Mutations in a minibinder against a bacterial Aha1-like protein

A tyrosine on one of the target's helices offers the binder a broad aromatic face, in a site that also takes in neighbouring helices, loops and a histidine-rich stretch of strand. The target is a bacterial Activator of Hsp90 ATPase homologue 1/2-like C-terminal domain-containing protein, or possibly one domain of it, and the binder has 81 residues. All structures and binding effects described here are computed, and none is measured.

Target sequence: MSNEPIVVRHTFQANAADVWHAISDDETMRQWFFAQIPGFAPVVGTETVFDVHHNGKVYTHRWQVTEVTPQALLVYQWQYDGYPGDSEVRWKLQETENGTELTLTHSGGETFPQDNPDFSRENAEAGWQYLIKESLATYLDGNNT

Starting binder: MRRRRPRLLIPQVVVDDERGLLRLQILYRDERGRVRTIEDPLEGYDVDDLESPNIMMPLNGPFSPEELEELARERLEALAR

The predicted pose of the binder on its target:
């Protein structure tokens, strides 16, 4: 599997504060990202652990926040309990003329067991495309007041 | 012209206990623009009925995506009266 990071980029019409809230507030993250998230805070050292059921398997996600610049950068480690490997997810926000550009970078997915297709680059990339360009984009619809 | 009507955002199937019992979670935007959630039990289904393309996408089995959306819209309409 390639060791190049997965990169997904999307520009939202929402301002940076609203996009930041959506990616860092646990009540909001449960609505568009993972409903199973038990809690999250954008504070270095925060650890988040939750299970995802998929096709008869259970994948225990473990995140640990490593970098935070409010409204600009959120970084956390992304591991699965019971599996080797370690990855990093970086959320970068940049203001544009009419909105906010979000860049998601997921590095280290090749370190997960590649004989399990659930960890394939193809599946991870498709998942991030869905989560950002469909799910998060739907949540951040401009009708919100 | 934009009428403020409840608008479906994301319907999904969620596992909410160790027995693998399922719930339908419906996220929607209410008439005032606030995000709200309805959660209903999905009786007669269990974790073996779930389908999803990968671990990062919503669970929607035993329904097709279209069926899940239609079910969710019916639930939202029922809330309006």
């Amino acid at each position: 599997m390639s060791n190049e990071p997965i990169v997904v980029r999307h520009t939202f019409q929402a301002n940076a504060a609203d996009v930041w809230h959506a990616i860092s507030d646990d009540e909001t993250m449960r609505q568009w990202f993972f409903a199973q998230i038990p809690g999250f805070a954008p504070v270095v050292g925060t650890e988040t652990v939750f299970d995802v059921h998929h096709n008869g398997k259970v994948y225990t996600h473990r995140w640990q926040v490593t970098e935070v610049t409010p409204q600009a950068l959120l970084v956390y480690q992304w591991q699965y309990d019971g599996y080797p490997g370690d990855s990093e997810v970086r959320w970068k926000l940049q203001e544009t003329e009419n909105g906010t550009e979000l860049t998601l970078t997921h590095s280290g997915g090749e370190t997960f067991p590649q004989d399990n297709p659930d960890f394939s680059r193809e599946n991870a990339e498709a998942g991030w495309q869905y989560l950002i360009k469909e799910s998060l984009a739907t949540y951040l619809d401009g009708n919100n007041t | 012209m934009r009428r403020r009507r409840p608008r479906l955002l994301i319907p999904q199937v969620v596992v909410d206990d160790e027995r693998g019992l399922l719930r339908l979670q419906i996220l929607y935007r209410d008439e005032r623009g606030r995000v709200r959630t309805i959660e209903d039990p999905l009786e007669g289904y269990d974790v073996d009925d779930l389908e999803s393309p990968n671990i990062m996408m919503p669970l929607n089995g035993p329904f097709s995506p279209e069926e899940l959306e239609e079910l969710a819209r019916e639930r939202l309409e029922a809330l309006a009266r």

That tyrosine is Y130, and binder M57 and P58 start out against it. In the same binder loop, I55 lies among target H54, Y59 and Y80, while in another loop binder L9 and I10 meet target T138 and S135. Each design is made from, and compared with, the best one so far, called the reference. Mutations always refer to the binder.

Design 1. D48E leaves predicted binding about the same. Neither acid keeps a steady contact with the target from this loop position, so the extra methylene presumably has nothing to act on. The starting binder remains the reference.

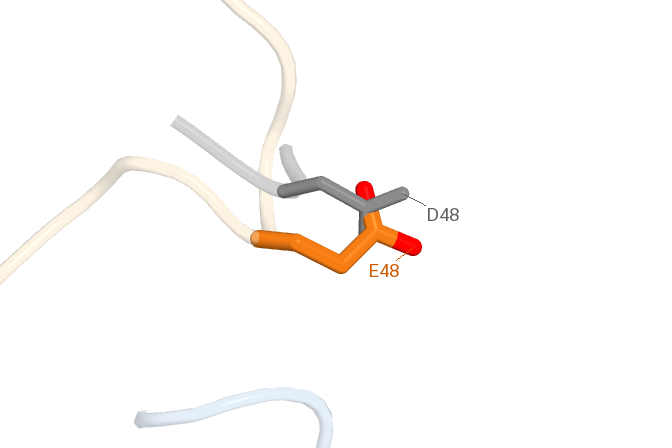
D48E, with the old side chain in gray and the new in orange; target residues, blue in close-ups, are too distant to be drawn here. Each close-up shows one of several predicted models, with close polar atoms joined by dashes; a bond that most other predictions lack is treated as absent in the text.

Design 2. With M57Y, predicted binding is essentially unchanged. The loop methionine lies against target A126 and Y130, and the tyrosine against G127 and Y130. A few contacts shift elsewhere, but either large side chain seems able to cover this patch of helix. M57 stays.

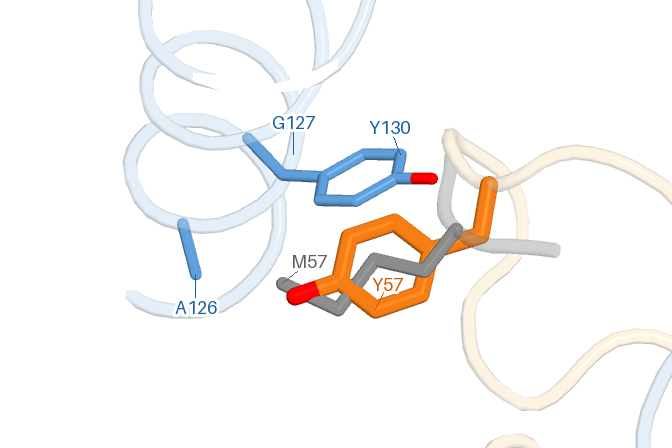
M57Y beside target A126, G127 and Y130.

Design 3. N54T and I55W together weaken predicted binding. In the reference loop, binder N54 hydrogen-bonds to the backbone of target N123, and binder I55 fits among three target rings. The mutant cannot be placed reliably, so its contacts are unknown. A lost hydrogen bond or an oversized indole could be responsible, and neither mutation is kept.

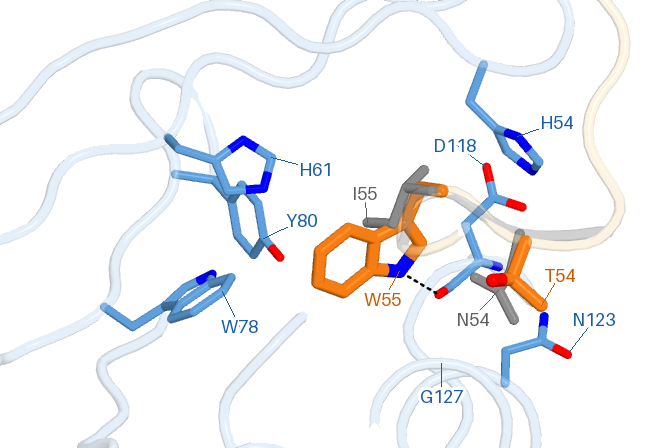
I55W and N54T among target H54, H61, W78, Y80, D118, N123 and G127.

Design 4. L59P makes predicted binding stronger. The leucine only grazes target H53, and the proline only grazes target Q36. Elsewhere, a few packing contacts go, but binder E51 engages target H54 and N55, and binder R29 forms a salt bridge with target D141. Proline restricts the backbone, so it may act by shaping the loop. This design becomes the reference.

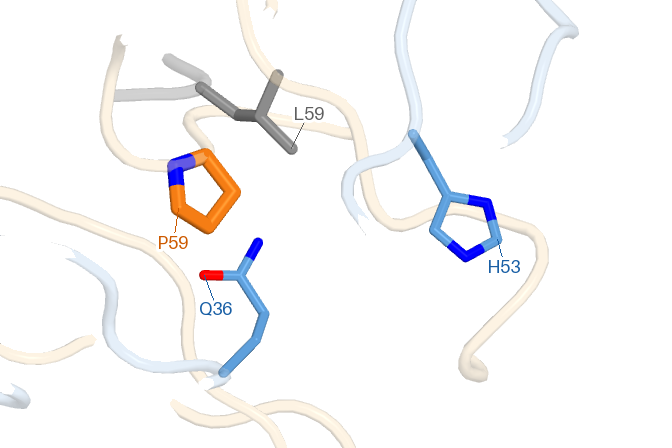
L59P near target Q36 and H53.

Design 5. Combining R29Y with S52D gives weaker predicted binding. R29Y removes the charge that pairs a binder strand with target D141. S52D puts an acid where the binder's loop backbone hydrogen-bonds to target H53 and H54. No dependable model of the complex emerges, and the two effects cannot be separated. Both mutations are dropped.

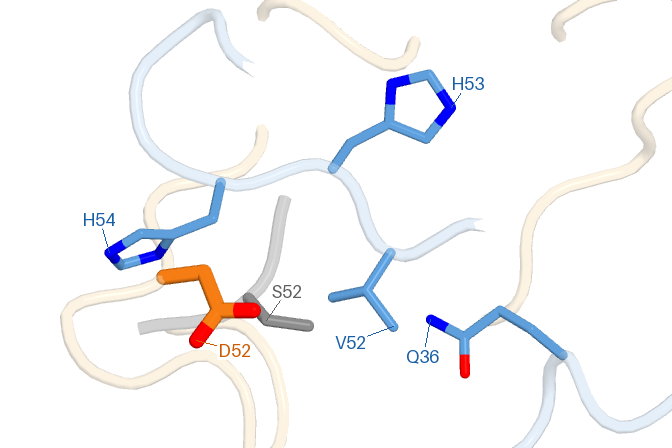
S52D with target Q36, V52, H53 and H54.

Design 6. Predicted binding is stronger with M56F. The loop methionine touches target W78 and W128, whereas the phenylalanine settles against Y80, N123 and A124, where a rigid, nonpolar ring plausibly fits well. Binder Q12 and Q25 also gain hydrogen bonds to the target backbone, and binder I10 reaches target W32, although the R29 salt bridge is lost. M56F joins L59P in the reference.

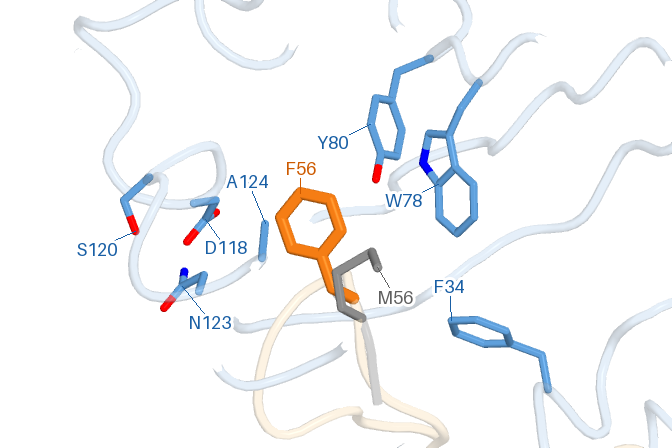
M56F amid target residues including W78, Y80, N123 and A124.

Design 7. S52Q makes predicted binding much weaker. The glutamine keeps the backbone hydrogen bonds to target H53 and H54 and adds contact with target V52. However, the contacts just gained by binder I10, Q12 and Q25 disappear, suggesting that the longer side chain shifts how the binder sits. S52 is retained.

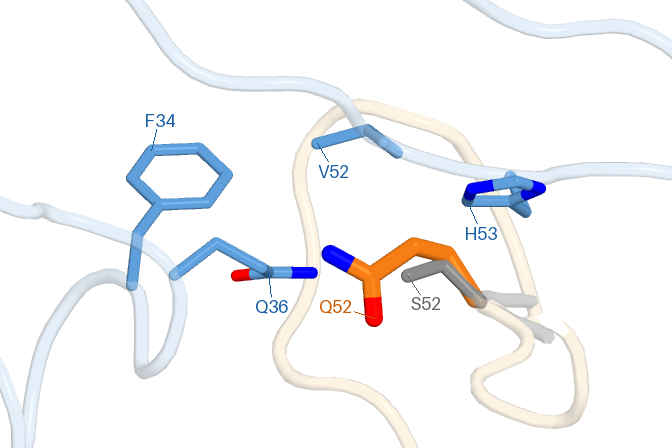
S52Q alongside target F34, Q36, V52 and H53.

Design 8. For S52Y, predicted binding is far weaker. The tyrosine hydrogen-bonds to target Q36 and lies along target V52, H53 and H54, but the serine's backbone pairing with H53 is gone. Neighbouring binder L50 and E51 lose their packing too. Bulk here seems to disturb the loop's fit against the target strand, and the reference stands.

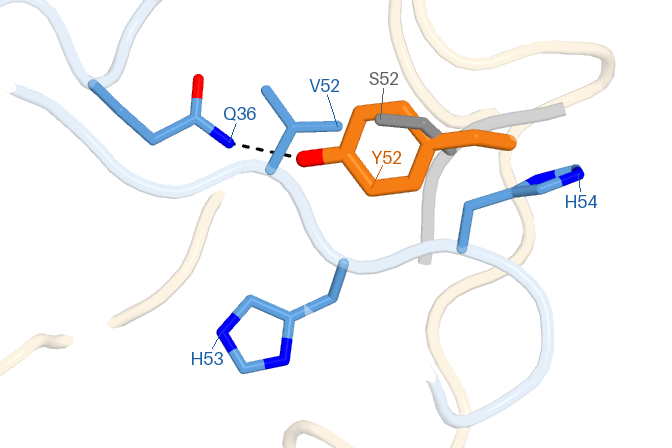
S52Y next to target Q36, V52, H53 and H54.

Design 9. V35A has little effect on predicted binding. The valine, on the binder's third strand, rests against target loop residues G142 and N143, while the alanine just brushes N143. That packing apparently contributes little. The reference keeps V35.

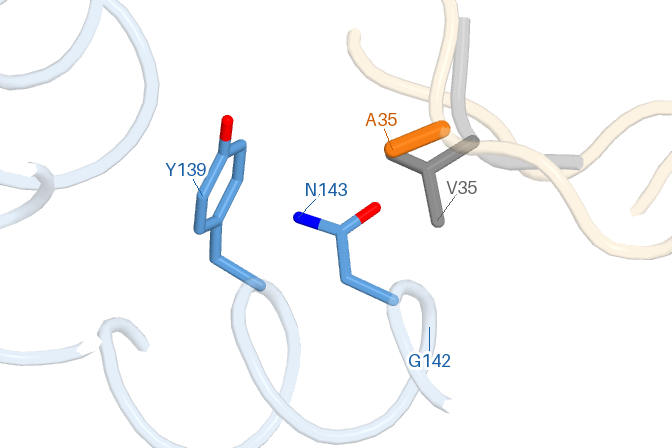
V35A near target Y139, G142 and N143.

Design 10. Q25H paired with L50F weakens predicted binding sharply. On the binder's second strand, the histidine preserves the glutamine's hydrogen bond to the backbone of target R30 and adds contact with target A35. In the loop, the phenylalanine gives up most of the leucine's contact with target H53. Binder Q12 also loses a hydrogen bond to target Q31. Neither mutation can be blamed alone, and both are discarded.

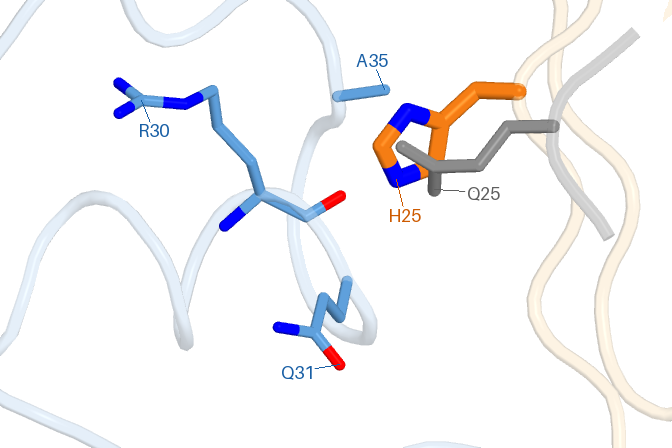
Q25H with target R30, Q31 and A35.

Design 11. I10M and L50N together strengthen predicted binding. Loop residue 10 of the binder trades target W32 and T138 for Y130 while keeping S135, and the asparagine scarcely reaches target H53, where the leucine rests. Several contacts around target R30, Q31 and A35 are lost, but binder R7, L9 and R29 gain others at target Y139 and D141. The methionine's flexible reach may encourage this shift, though its share is not isolated. Both mutations enter the reference.

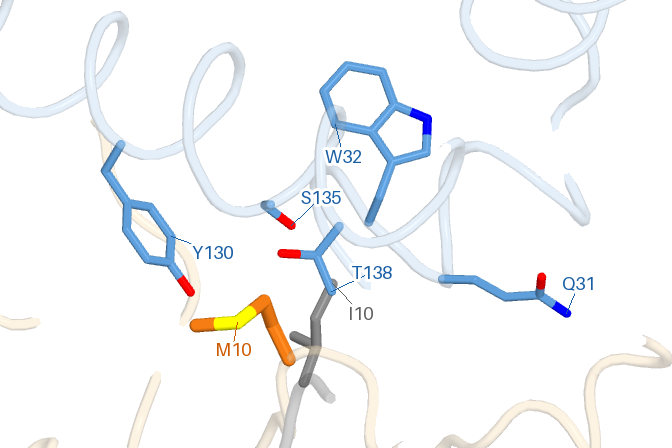
I10M among target Q31, W32, Y130, S135 and T138.

Design 12. I55V gives weaker predicted binding. The valine keeps the isoleucine's contacts with target H54, Y59, Y80 and D118, and its backbone hydrogen bond to target H61, but no longer reaches target F119. One carbon fewer probably leaves this largely aromatic pocket underfilled. I55 stays.

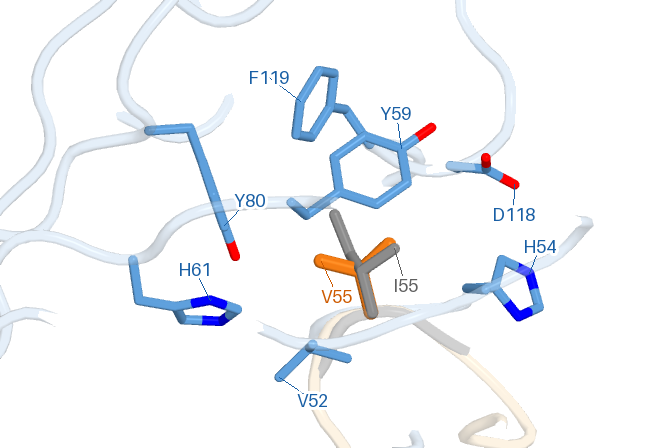
I55V surrounded by target V52, H54, Y59, H61, Y80, D118 and F119.

Design 13. With L9M, predicted binding is much weaker. Both side chains reach from the binder loop to target T138 and Y139, so the contacts do not explain the drop. Branched leucine may simply fit more snugly than flexible methionine. The mutation is not kept.

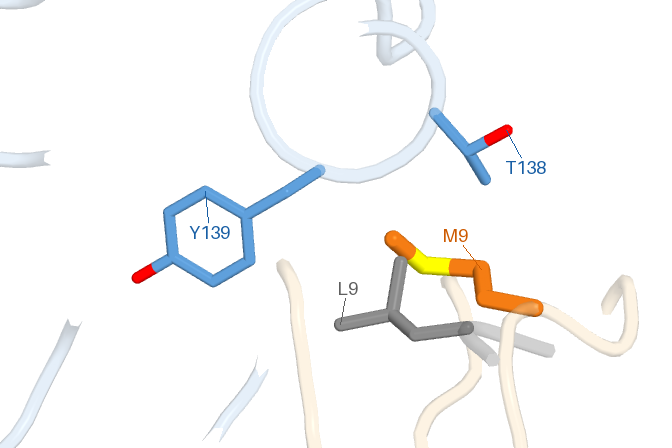
L9M beside target T138 and Y139.

Design 14. Q12W greatly weakens predicted binding. From the binder's first strand, the glutamine touches target A35 and hydrogen-bonds to the target backbone at R30 and A35. The tryptophan bonds to the backbone of target Q31 instead, and spreads over Q31, W32 and F33. The added surface apparently cannot replace the slim amide's interactions, and Q12 remains.

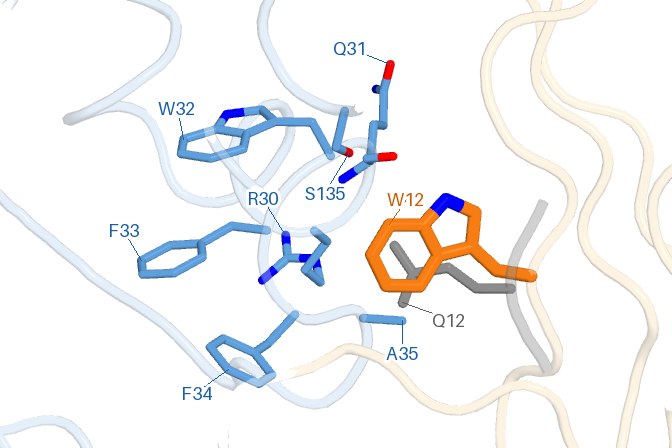
Q12W with target R30 through A35, and S135.

Design 15. S52Y, now on the reference carrying I10M and L50N, leaves predicted binding far weaker. The serine still makes its backbone hydrogen bonds to target H53 and H54, while the mutant has no reliably modelled position. The result fits the idea that room here is limited. The reference is unchanged.

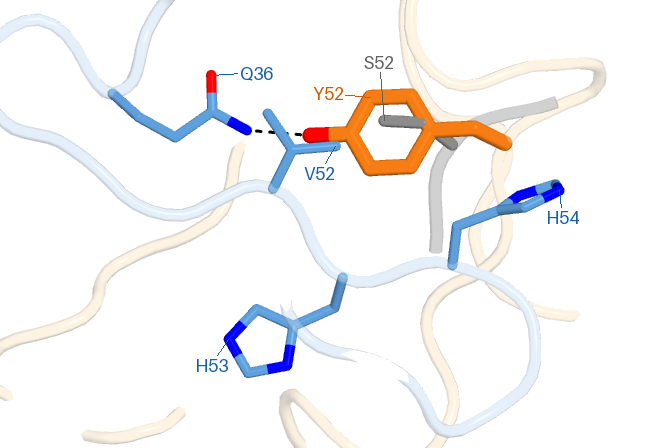
S52Y shown with target Q36, V52, H53 and H54.

Design 16. N60M makes predicted binding much stronger. The loop asparagine has no lasting target contact, whereas the methionine lies against target Y130. Its polarizable sulfur and nonpolar chain suit an aromatic face, which likely explains the gain. Binder R7 also picks up contact with target G142, and binder Q12 loses its hydrogen bond to target R30. N60M is carried forward.

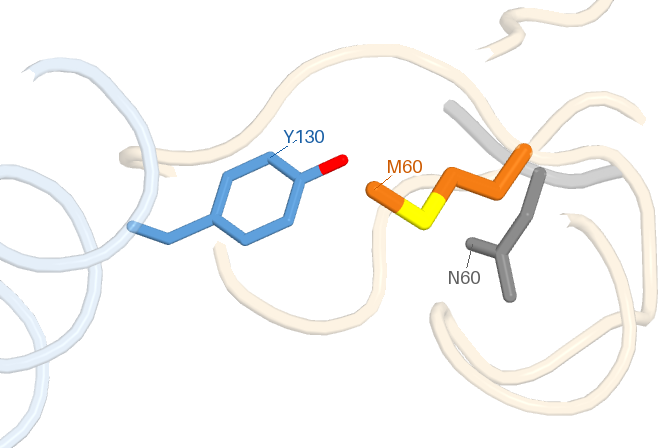
N60M next to target Y130.

Design 17. Predicted binding is weaker with F56H. Both rings contact target N123 and A124, and binder Q12 even regains its bond to target R30, so the contacts alone offer no explanation. The smaller, more polar imidazole may be less favorable to bury against this helix. F56 stays.

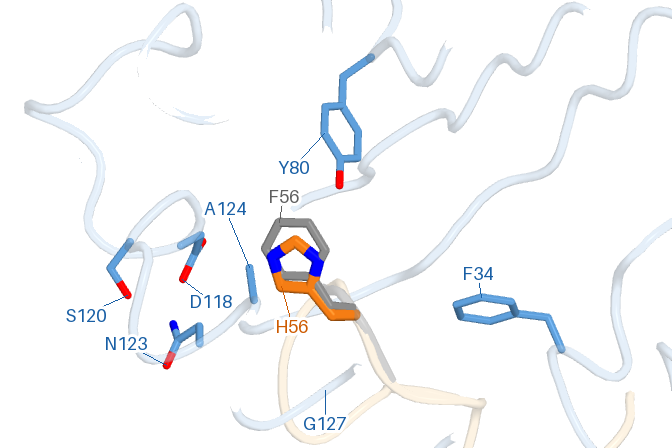
F56H amid target residues including Y80, N123 and A124.

The best binder overall is design 16, which carries I10M, L50N, M56F, L59P and N60M. Its predicted binding is much stronger than the starting binder's, and its interface is modelled with confidence.

Final binder: MRRRRPRLLMPQVVVDDERGLLRLQILYRDERGRVRTIEDPLEGYDVDDNESPNIFMPPMGPFSPEELEELARERLEALAR

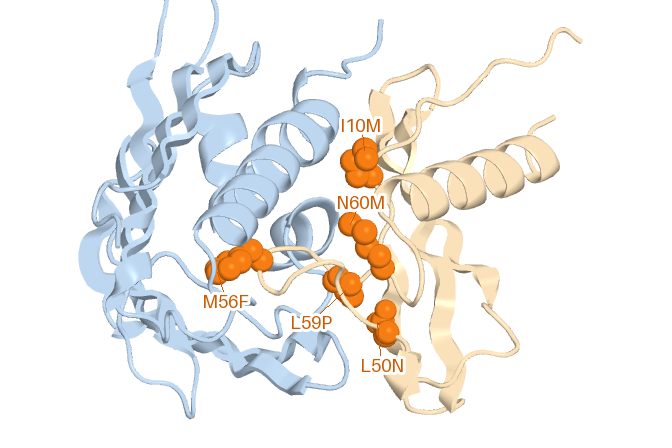
The whole final complex, with the target in pale blue, the binder in pale orange and side chains that differ from the start as orange spheres.

The predictions favor nonpolar cover for target Y130, supplied by binder M10, M57, P58 and M60, with tyrosine tolerated at 57. Along the binder's main contact loop, they favor isoleucine over valine in the pocket at 55, phenylalanine over methionine or histidine at 56, and proline at 59. Binder position 52 does best as a small serine, with its backbone paired to the target strand at H53.

On the other side of the interface, the predictions favor binder L9 against target T138 and Y139, and binder Q12 hydrogen-bonded to the backbone of target A35. The substitutions tried at binder positions 35 and 48 matter little. The changes to avoid are bulk at 12 or 52, a shorter side chain at 55, a polar ring at 56 and methionine at 9, even when the modelled contacts look as plentiful as before.